The starting design is a 125-residue nanobody modelled against an anti-sigma factor antagonist from Gammaproteobacteria, which it grips mainly through its CDR2 and CDR3 loops.

Target sequence: MNIEIETHNNYQVVKLYGEVDLSNSRSIKLDIIKLIKSKNNIIVDFTHLQYIDSSGMASLVEAFNEARENDTEFHIVGANGSPLQVLQLTRLNTVFNLADSVSAVSNNG

Starting binder: QVQLQESGGGLVQAGGSLRLSCTTSGFTSDSPIISWFRQAPGEEREFVGEIITIIDVPRYADSVKGRFTISRDNAKNTFYLQMNSLKTEDTAVYYCARARNGYLAPTRLDAYDPWGQGTQVTVSS

Computed backbone of the complex, before any changes:
């Protein structure tokens, strides 16, 4: 599995590993949306994410929209390398909260 | 320095329509989150709706869905709240507010800085 989910304070942390593309982006989106519909605040942890394409980004935008609809928080942490470049090129870095780490998010609230 | 100014408020009969404007200045990015809130006397500010420009999907509180529409005029740095089928319970001071990103829940007041000064909407029966 390229995904691990753990609880940290009042957040569900979805850790992504390796590559996110058309082969797995829908499954990852559905897992995140299930958590959101249960009113969980979400952190998506990019720390170990090596690659994400347009299908992966679209899936994360859909999950983000679900969080807005459910009045819950949605954060991205640990973005680096190629995934950070994709966020910047799409300008999604202006909408998503890009924090360094889970502790940076949980300490601020 | 980011500034917001609402306009377009006034007195209208129930069932009527008004369009509010939120003029923005000092933004260095074209990707703000702009939200509308309202406050009736003695009440807390209540979320009305939001628009996130790069996603271009506005959202509304349940109490106004189907009656209110948020839109943007990029050329004028202006955001609009079109209010149709107005009810007396829509009477409030309406504020626009800016959030830098979408990490906090849209209804949290502390997600927003700055706020406009507000415009009064009064809906008579």
């Amino acid at each position: 599995m390229n995904i691990e989910i753990e609880t940290h304070n009042n957040y569900q942390v979805v850790k992504l590993y390796g590559e996110v593309d058309l082969s797995n982006s829908r499954s990852i989106k559905l897992d995140i949306i299930k958590l959101i519909k249960s009113k969980n605040n979400i952190i998506v942890d990019f720390t170990h994410l090596q690659y994400i394409d347009s299908s992966g980004m679209a899936s994360l935008v859909e999950a983000f929209n679900e969080a807005r609809e459910n009045d819950t928080e949605f954060h991205i942490v640990g973005a680096n390398g190629s995934p950070l470049q994709v966020l910047q090129l799409t300008r999604l870095n202006t909408v998503f909260n890009l924090a360094d780490s889970v502790s940076a998010v949980s300490n601020n609230g | 320095q980011v500034q917001l100014q609402e306009s377009g408020g006034g007195l209208v009969q129930a069932g009527g329509s008004l369009r509010l404007s939120c003029t923005t200045s000092g933004f260095t990015s074209d990707s703000p989150i702009i939200s509308w809130f309202r406050q009736a006397p003695g009440e807390e500010r209540e979320f009305v709706g939001e628009i996130i420009t790069i996603i271009d999907v506005p959202r509304y509180a349940d109490s106004v869905k189907g009656r209110f529409t948020i839109s943007r005029d990029n050329a004028k740095n202006t955001f609009y709240l079109q209010m149709n089928s107005l009810k007396t319970e829509d009477t409030a001071v309406y504020y626009c507010a800016r959030a830098r990103n979408g990490y906090l829940a849209p209804t949290r007041l502390d997600a927003y800085d700055p706020w406009g000064q507000g415009t009064q909407v009064t809906v008579s029966s």

In CDR2, binder I52, I54 and I55 cover a hydrophobic patch that includes target V61, F64 and V95. Beside it, binder E50 forms a salt bridge with target R68, while binder R59 and K65 pair with target E69. CDR3 runs along target D71 to H75, and its backbone hydrogen-bonds to target R68, D71, F74 and V95. In CDR1, binder S31 reaches target R91.

All structures and binding effects described here are computed predictions, not measurements. Residues are numbered sequentially along each chain, not by an antibody scheme. Each variant is made from, and compared with, the best design so far, called the parent sequence, and every edit is to the binder.

## Variant 1

Owing to S31T, L104V and R108N, the complex is predicted to weaken. S31 hydrogen-bonds to target R91, L104 contacts target R68 and E73, and R108 forms a salt bridge with that glutamate. None of the replacements keeps a lasting contact, and the binder shifts, losing the backbone bonds of its G102.

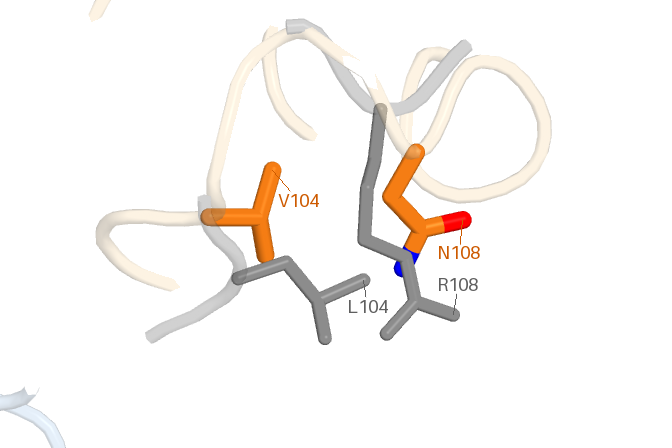
L104V and R108N, with the old binder laid onto the new pose, old side chains gray and new ones orange; target residues, blue in close-ups, are too distant to appear here. In every panel, a dashed line is a polar contact in that particular model; the description keeps to bonds found in a majority of the models.

## Variant 2

What happens to predicted binding with I54F, L104Y and P106Y is that it drops sharply. In the parent sequence, I54 lies against target R91 and V95, L104 against target E73, and P106 against target R68 and D71. The aromatic rings may be too bulky, but the variant cannot be placed reliably, so the cause is uncertain.

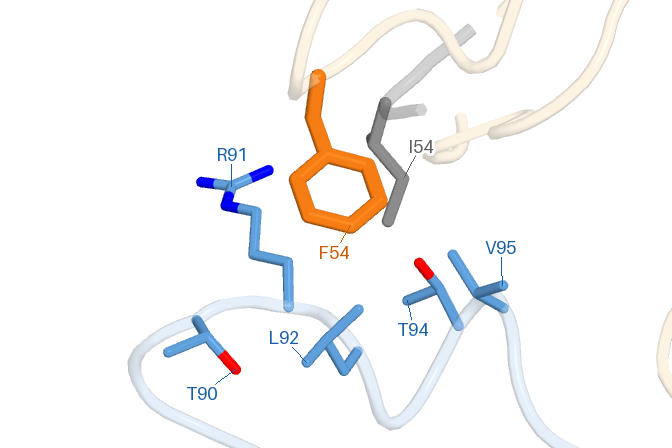
I54F beside target R91, L92 and V95.

## Variant 3

The expected effect of I54L, A105P and T107S is that binding gets stronger. Leucine keeps isoleucine's contacts and also reaches target L92. P105 adds target E73 to alanine's contacts and may stiffen the loop, while S107 retains threonine's hydrogen bonds to target D71. No edit can be credited alone, and all three enter the parent sequence.

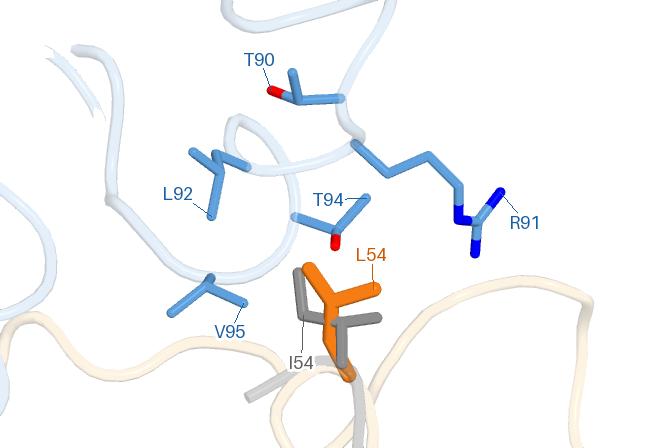
I54L beside target R91, L92 and V95.

## Variant 4

Owing to I33W and E50D, the modelled complex weakens greatly. Where I33 only grazes target R68, tryptophan reaches target F64 and V95, and the shorter D50 still pairs with R68. However, the salt bridges to target E69 and the bond from binder G102 to target R68 disappear, suggesting that the new packing displaces useful polar contacts.

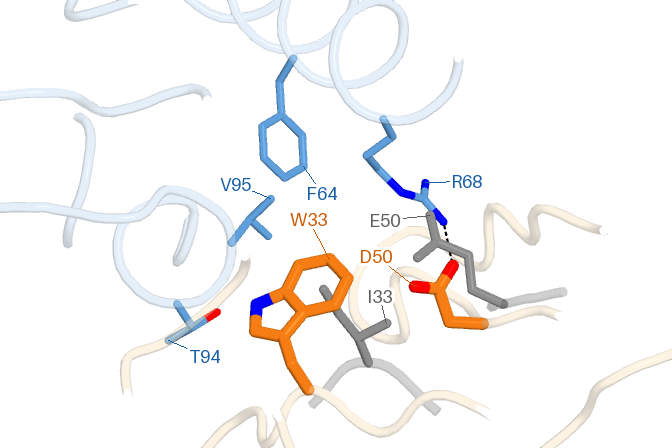
I33W and E50D with target F64, R68 and V95.

## Variant 5

With E50N and I55E, predicted binding goes down. Neutral N50 offers target R68 a hydrogen bond in place of a salt bridge. Position 55 stays at the margin of the interface but now brings a charge near the hydrophobic target V61. Either change could be costly.

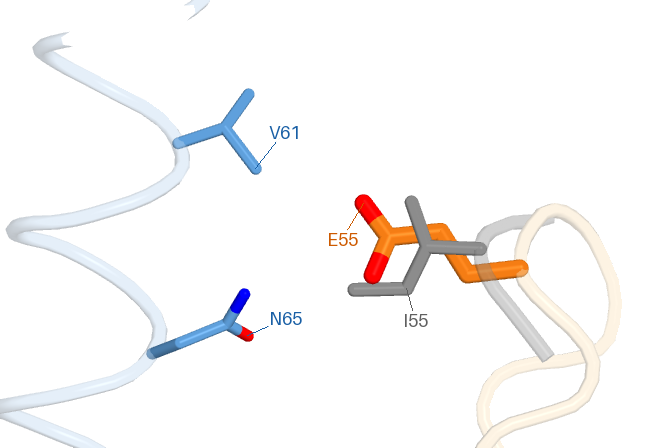
I55E near target V61 and N65.

## Variant 6

The likely effect of I33Q, R100N and N101F is that binding gets weaker, according to the prediction. Positions 33 and 100 lose their faint contacts with target R68 and T94, respectively. The backbone of F101 gains a bond to target N97, which apparently does not offset the loss of the salt bridges to target E69.

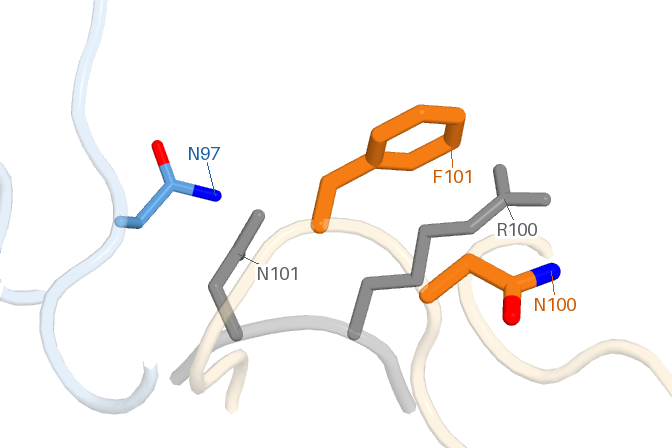
N101F and R100N near target N97, with the old binder laid onto the new pose.

## Variant 7

Owing to D30G, V57T and P105R, the complex is expected to weaken. Positions 30 and 57 contribute little contact before or after. R105 still meets target D71 and T72, but both it and binder L104 lose their hold on target E73. Proline's shape may suit this acidic loop better than a flexible positive side chain does.

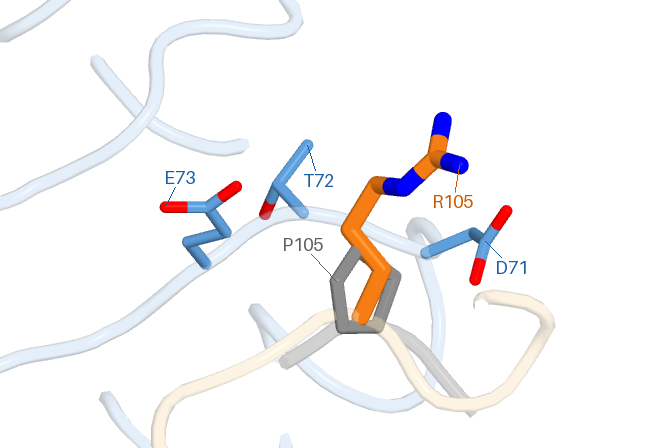
P105R against target D71, T72 and E73.

## Variant 8

What happens to computed binding with R59Q and P106N is that it falls steeply. The edits remove the charge that pairs with target E69 and the ring that rests on target R68 and D71. No dependable binding arrangement emerges to show which loss matters more.

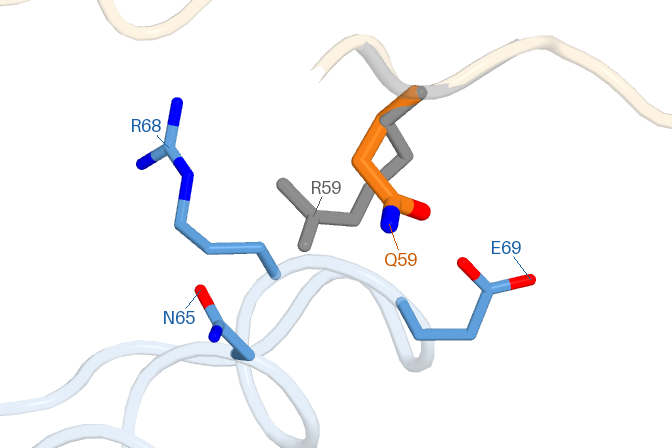
R59Q near target N65, R68 and E69, with the variant laid onto the parent's pose.

## Variant 9

The predicted effect of S29I and I52W is weaker binding. Position 29 trades a backbone hydrogen bond to target R91 for packing. W52 keeps target F64 and V95 and adds V61 and L92, but binder L54 loses target V95. The large ring may crowd its neighbour, so touching more of a patch need not mean fitting it better.

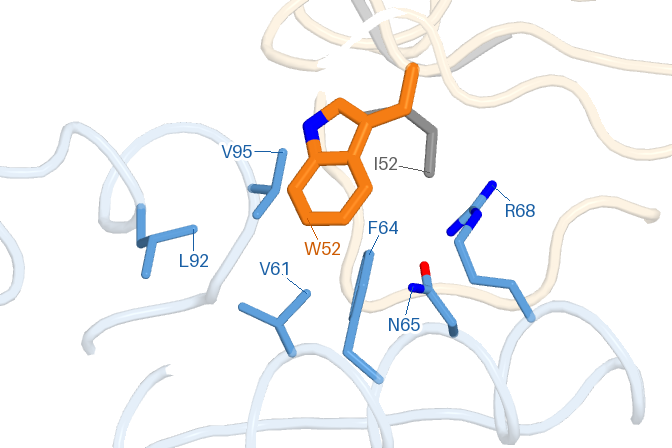
I52W among target V61, F64, L92 and V95.

## Variant 10

Owing to I33Y, R59S and Y112Q, the predicted complex weakens severely. Binder I33 and Y112 both skim target R68 in the parent sequence, and serine cannot reproduce the salt bridge from R59 to target E69. Disturbing this charged area is a plausible cause, though the variant's placement is too uncertain to confirm it.

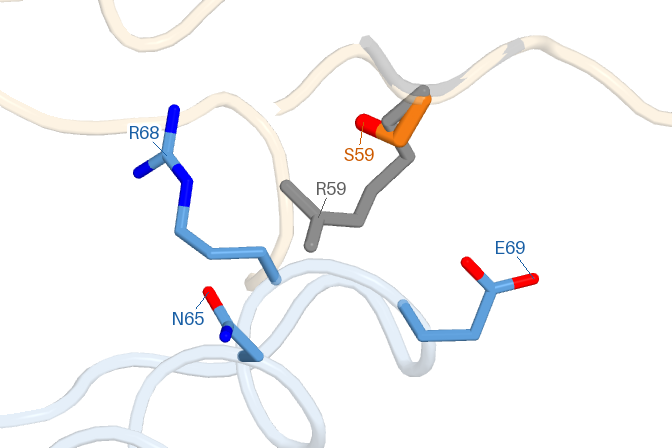
R59S near target N65, R68 and E69, with the variant laid onto the parent's pose.

## Variant 11

With G102F, P105Y and P106W, modelled binding goes far down. G102 bonds through its backbone to target R68 and V95, and the prolines fit against the target loop around D71. Large aromatic residues probably distort this close approach, and no trustworthy complex is obtained.

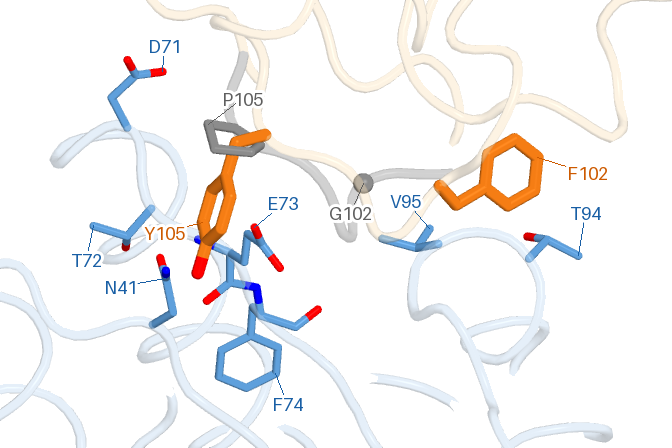
P105Y and G102F near target D71 to F74 and V95, with the variant laid onto the parent's pose.

## Variant 12

The expected effect of G102P and Y103G is that binding gets stronger. P102 keeps the backbone bond to target R68. Lacking an amide hydrogen, it gives up the bond to target V95, and its ring lies against V95 and N97 instead. G103 sheds tyrosine's packing with target H75 and N97 but keeps the backbone bond to target F74, perhaps with less strain. Both edits join the parent sequence.

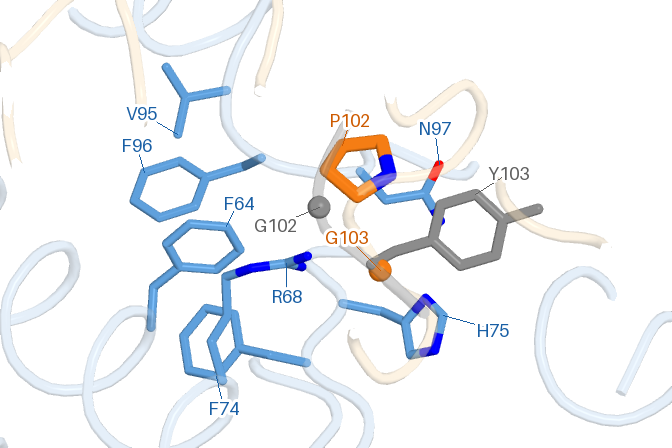
G102P and Y103G with target R68, F74, H75, V95 and N97.

## Variant 13

Owing to I52T, P102W and P105Y, the complex is predicted to weaken greatly. The aromatic residues keep much of the prolines' contact, but the smaller, more polar T52 scarcely reaches target F64 and V95. That lost hydrophobic cover may be responsible, along with the broken salt bridge between binder R59 and target E69.

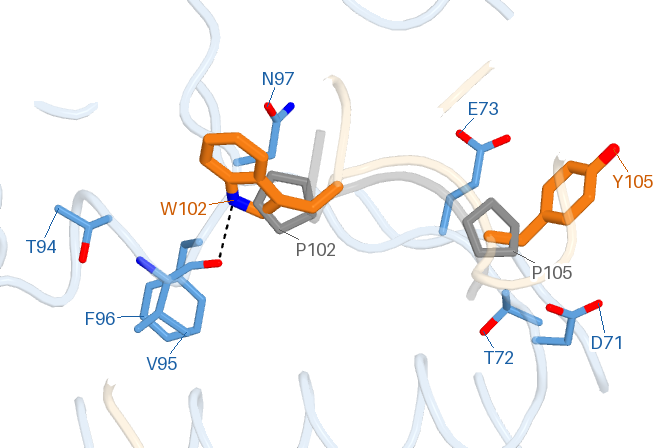
P102W and P105Y with target D71 to E73, V95 and N97.

## Variant 14

What happens to predicted binding with V57Y, R59D and S107H is that it stays roughly put. D59 turns an attraction to target E69 into a repulsion, but Y57 gains packing and a hydrogen bond there, possibly compensating. H107 keeps the backbone bond to target D71 and swaps serine's side-chain bond for packing. The parent sequence is retained.

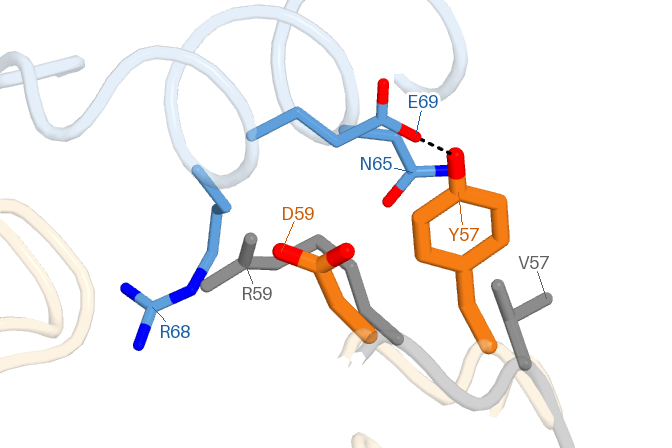
R59D and V57Y beside target N65, R68 and E69.

## Variant 15

The computed effect of P32N, R100V and D110E is that binding gets stronger. None of these positions holds a lasting target contact before or after, so direct contacts do not explain the gain. The loops may settle differently, since binder R108 now pairs with target E73 and binder R59 moves its hydrogen bond from the backbone of target R68 to that of N65. All three edits are carried forward.

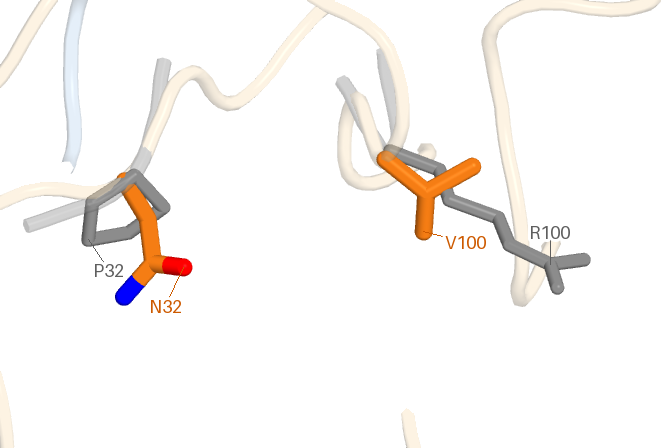
P32N and R100V, with no target residue near enough to draw.

## Variant 16

With L54V and P102G, the modelled complex stays about as stable as before. Valine loses target L92 but keeps R91 and V95. Glycine exchanges proline's packing for the earlier backbone bond to target V95. This hints that P102 is dispensable when glycine follows it. The parent sequence is unchanged.

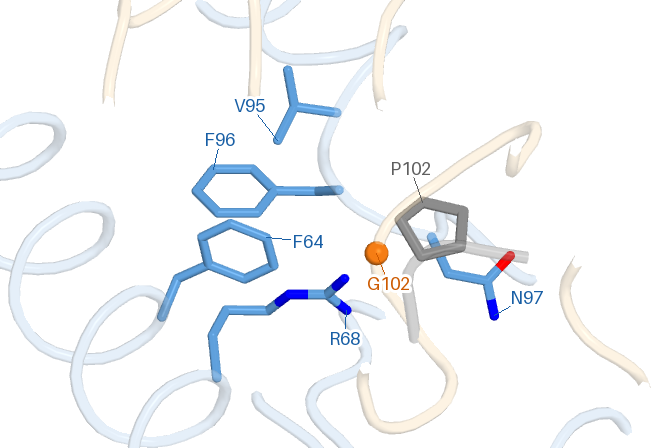
P102G near target R68, V95 and N97.

## Variant 17

What happens to expected binding with E50D, G103Y and P106Y is that it drops heavily. The edits shorten the partner of target R68, enlarge the glycine that bonds to target F74 and H75, and replace the proline against target R68 and D71. Without a reliable model of the complex, their contributions cannot be traced.

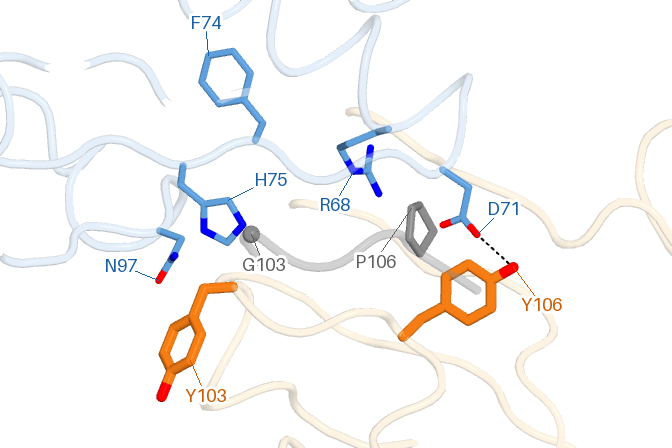
G103Y and P106Y with target R68, D71, F74 and H75.

## Variant 18

The predicted effect of G103Y and P105A is that binding gets much weaker. Y103 lies against target H75 and N97 but loses glycine's backbone bonds to target F74 and H75, while A105 loses target E73. Tyrosine does bond to F74 in the starting design, so its cost may depend on context, such as the rigid P102 now preceding it.

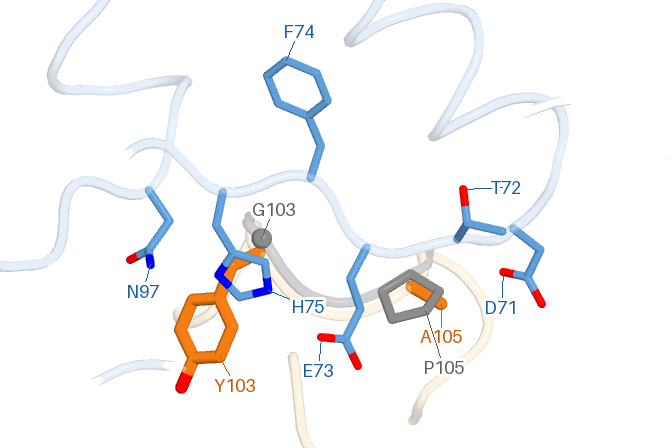
G103Y and P105A along target D71 to H75 and N97.

## Variant 19

Owing to L54V, V57T and G103F, the computed complex weakens greatly. V54 retains only target V95, and position 57 still just brushes target N65. F103 replaces backbone bonds with side-chain packing, and binder P102 comes away from target V95 and N97. Since L54V is tolerated in variant 16, the ring at 103 is the likelier cause.

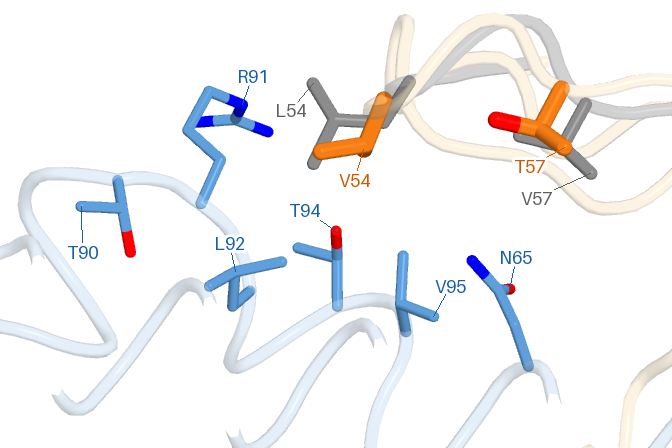
L54V and V57T near target N65, R91, L92 and V95.

## What the target wants

The best design overall is variant 15, which carries P32N, I54L, R100V, G102P, Y103G, A105P, T107S and D110E. It is predicted to bind far better than the starting design, with a confidently modelled interface.

Final binder: QVQLQESGGGLVQAGGSLRLSCTTSGFTSDSNIISWFRQAPGEEREFVGEIITLIDVPRYADSVKGRFTISRDNAKNTFYLQMNSLKTEDTAVYYCARAVNPGLPPSRLEAYDPWGQGTQVTVSS

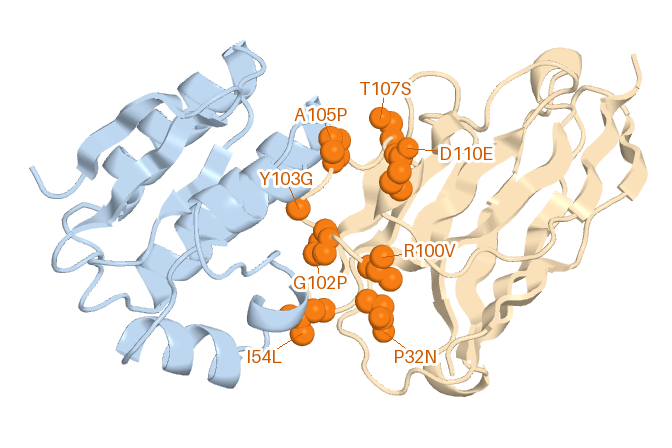
The final complex, with the target pale blue, the binder pale orange and side chains that differ from the start as orange spheres.

Because the edits always come in groups, preferences at single positions are inferences. The predictions favor a compact CDR3 whose backbone can bond to target D71, F74 and H75. That means proline or glycine at binder 102, glycine at 103, prolines at 105 and 106, and a residue such as serine at 107, with L104 and R108 engaging target E73. Every variant that replaces P106 lacks a reliable binding arrangement.

Over target F64, L92 and V95, the predictions favor medium aliphatic side chains: isoleucine at binder 52 and leucine, or possibly valine, at 54. Complementary charges border this patch, with binder E50 facing target R68, binder R59 and K65 facing target E69, and binder D30, flanked by hydrogen-bonding serines, facing target R91. Losing R59 is tolerated only in the variant where Y57 supplies another partner for E69.

The changes to avoid, as modelled, are aromatic rings at binder 102, 103, 105 and 106, a much larger or more polar residue at 52 or 33, and a shortened or neutralized E50. Positions without target contacts remain worth varying, since they may influence how the loops sit.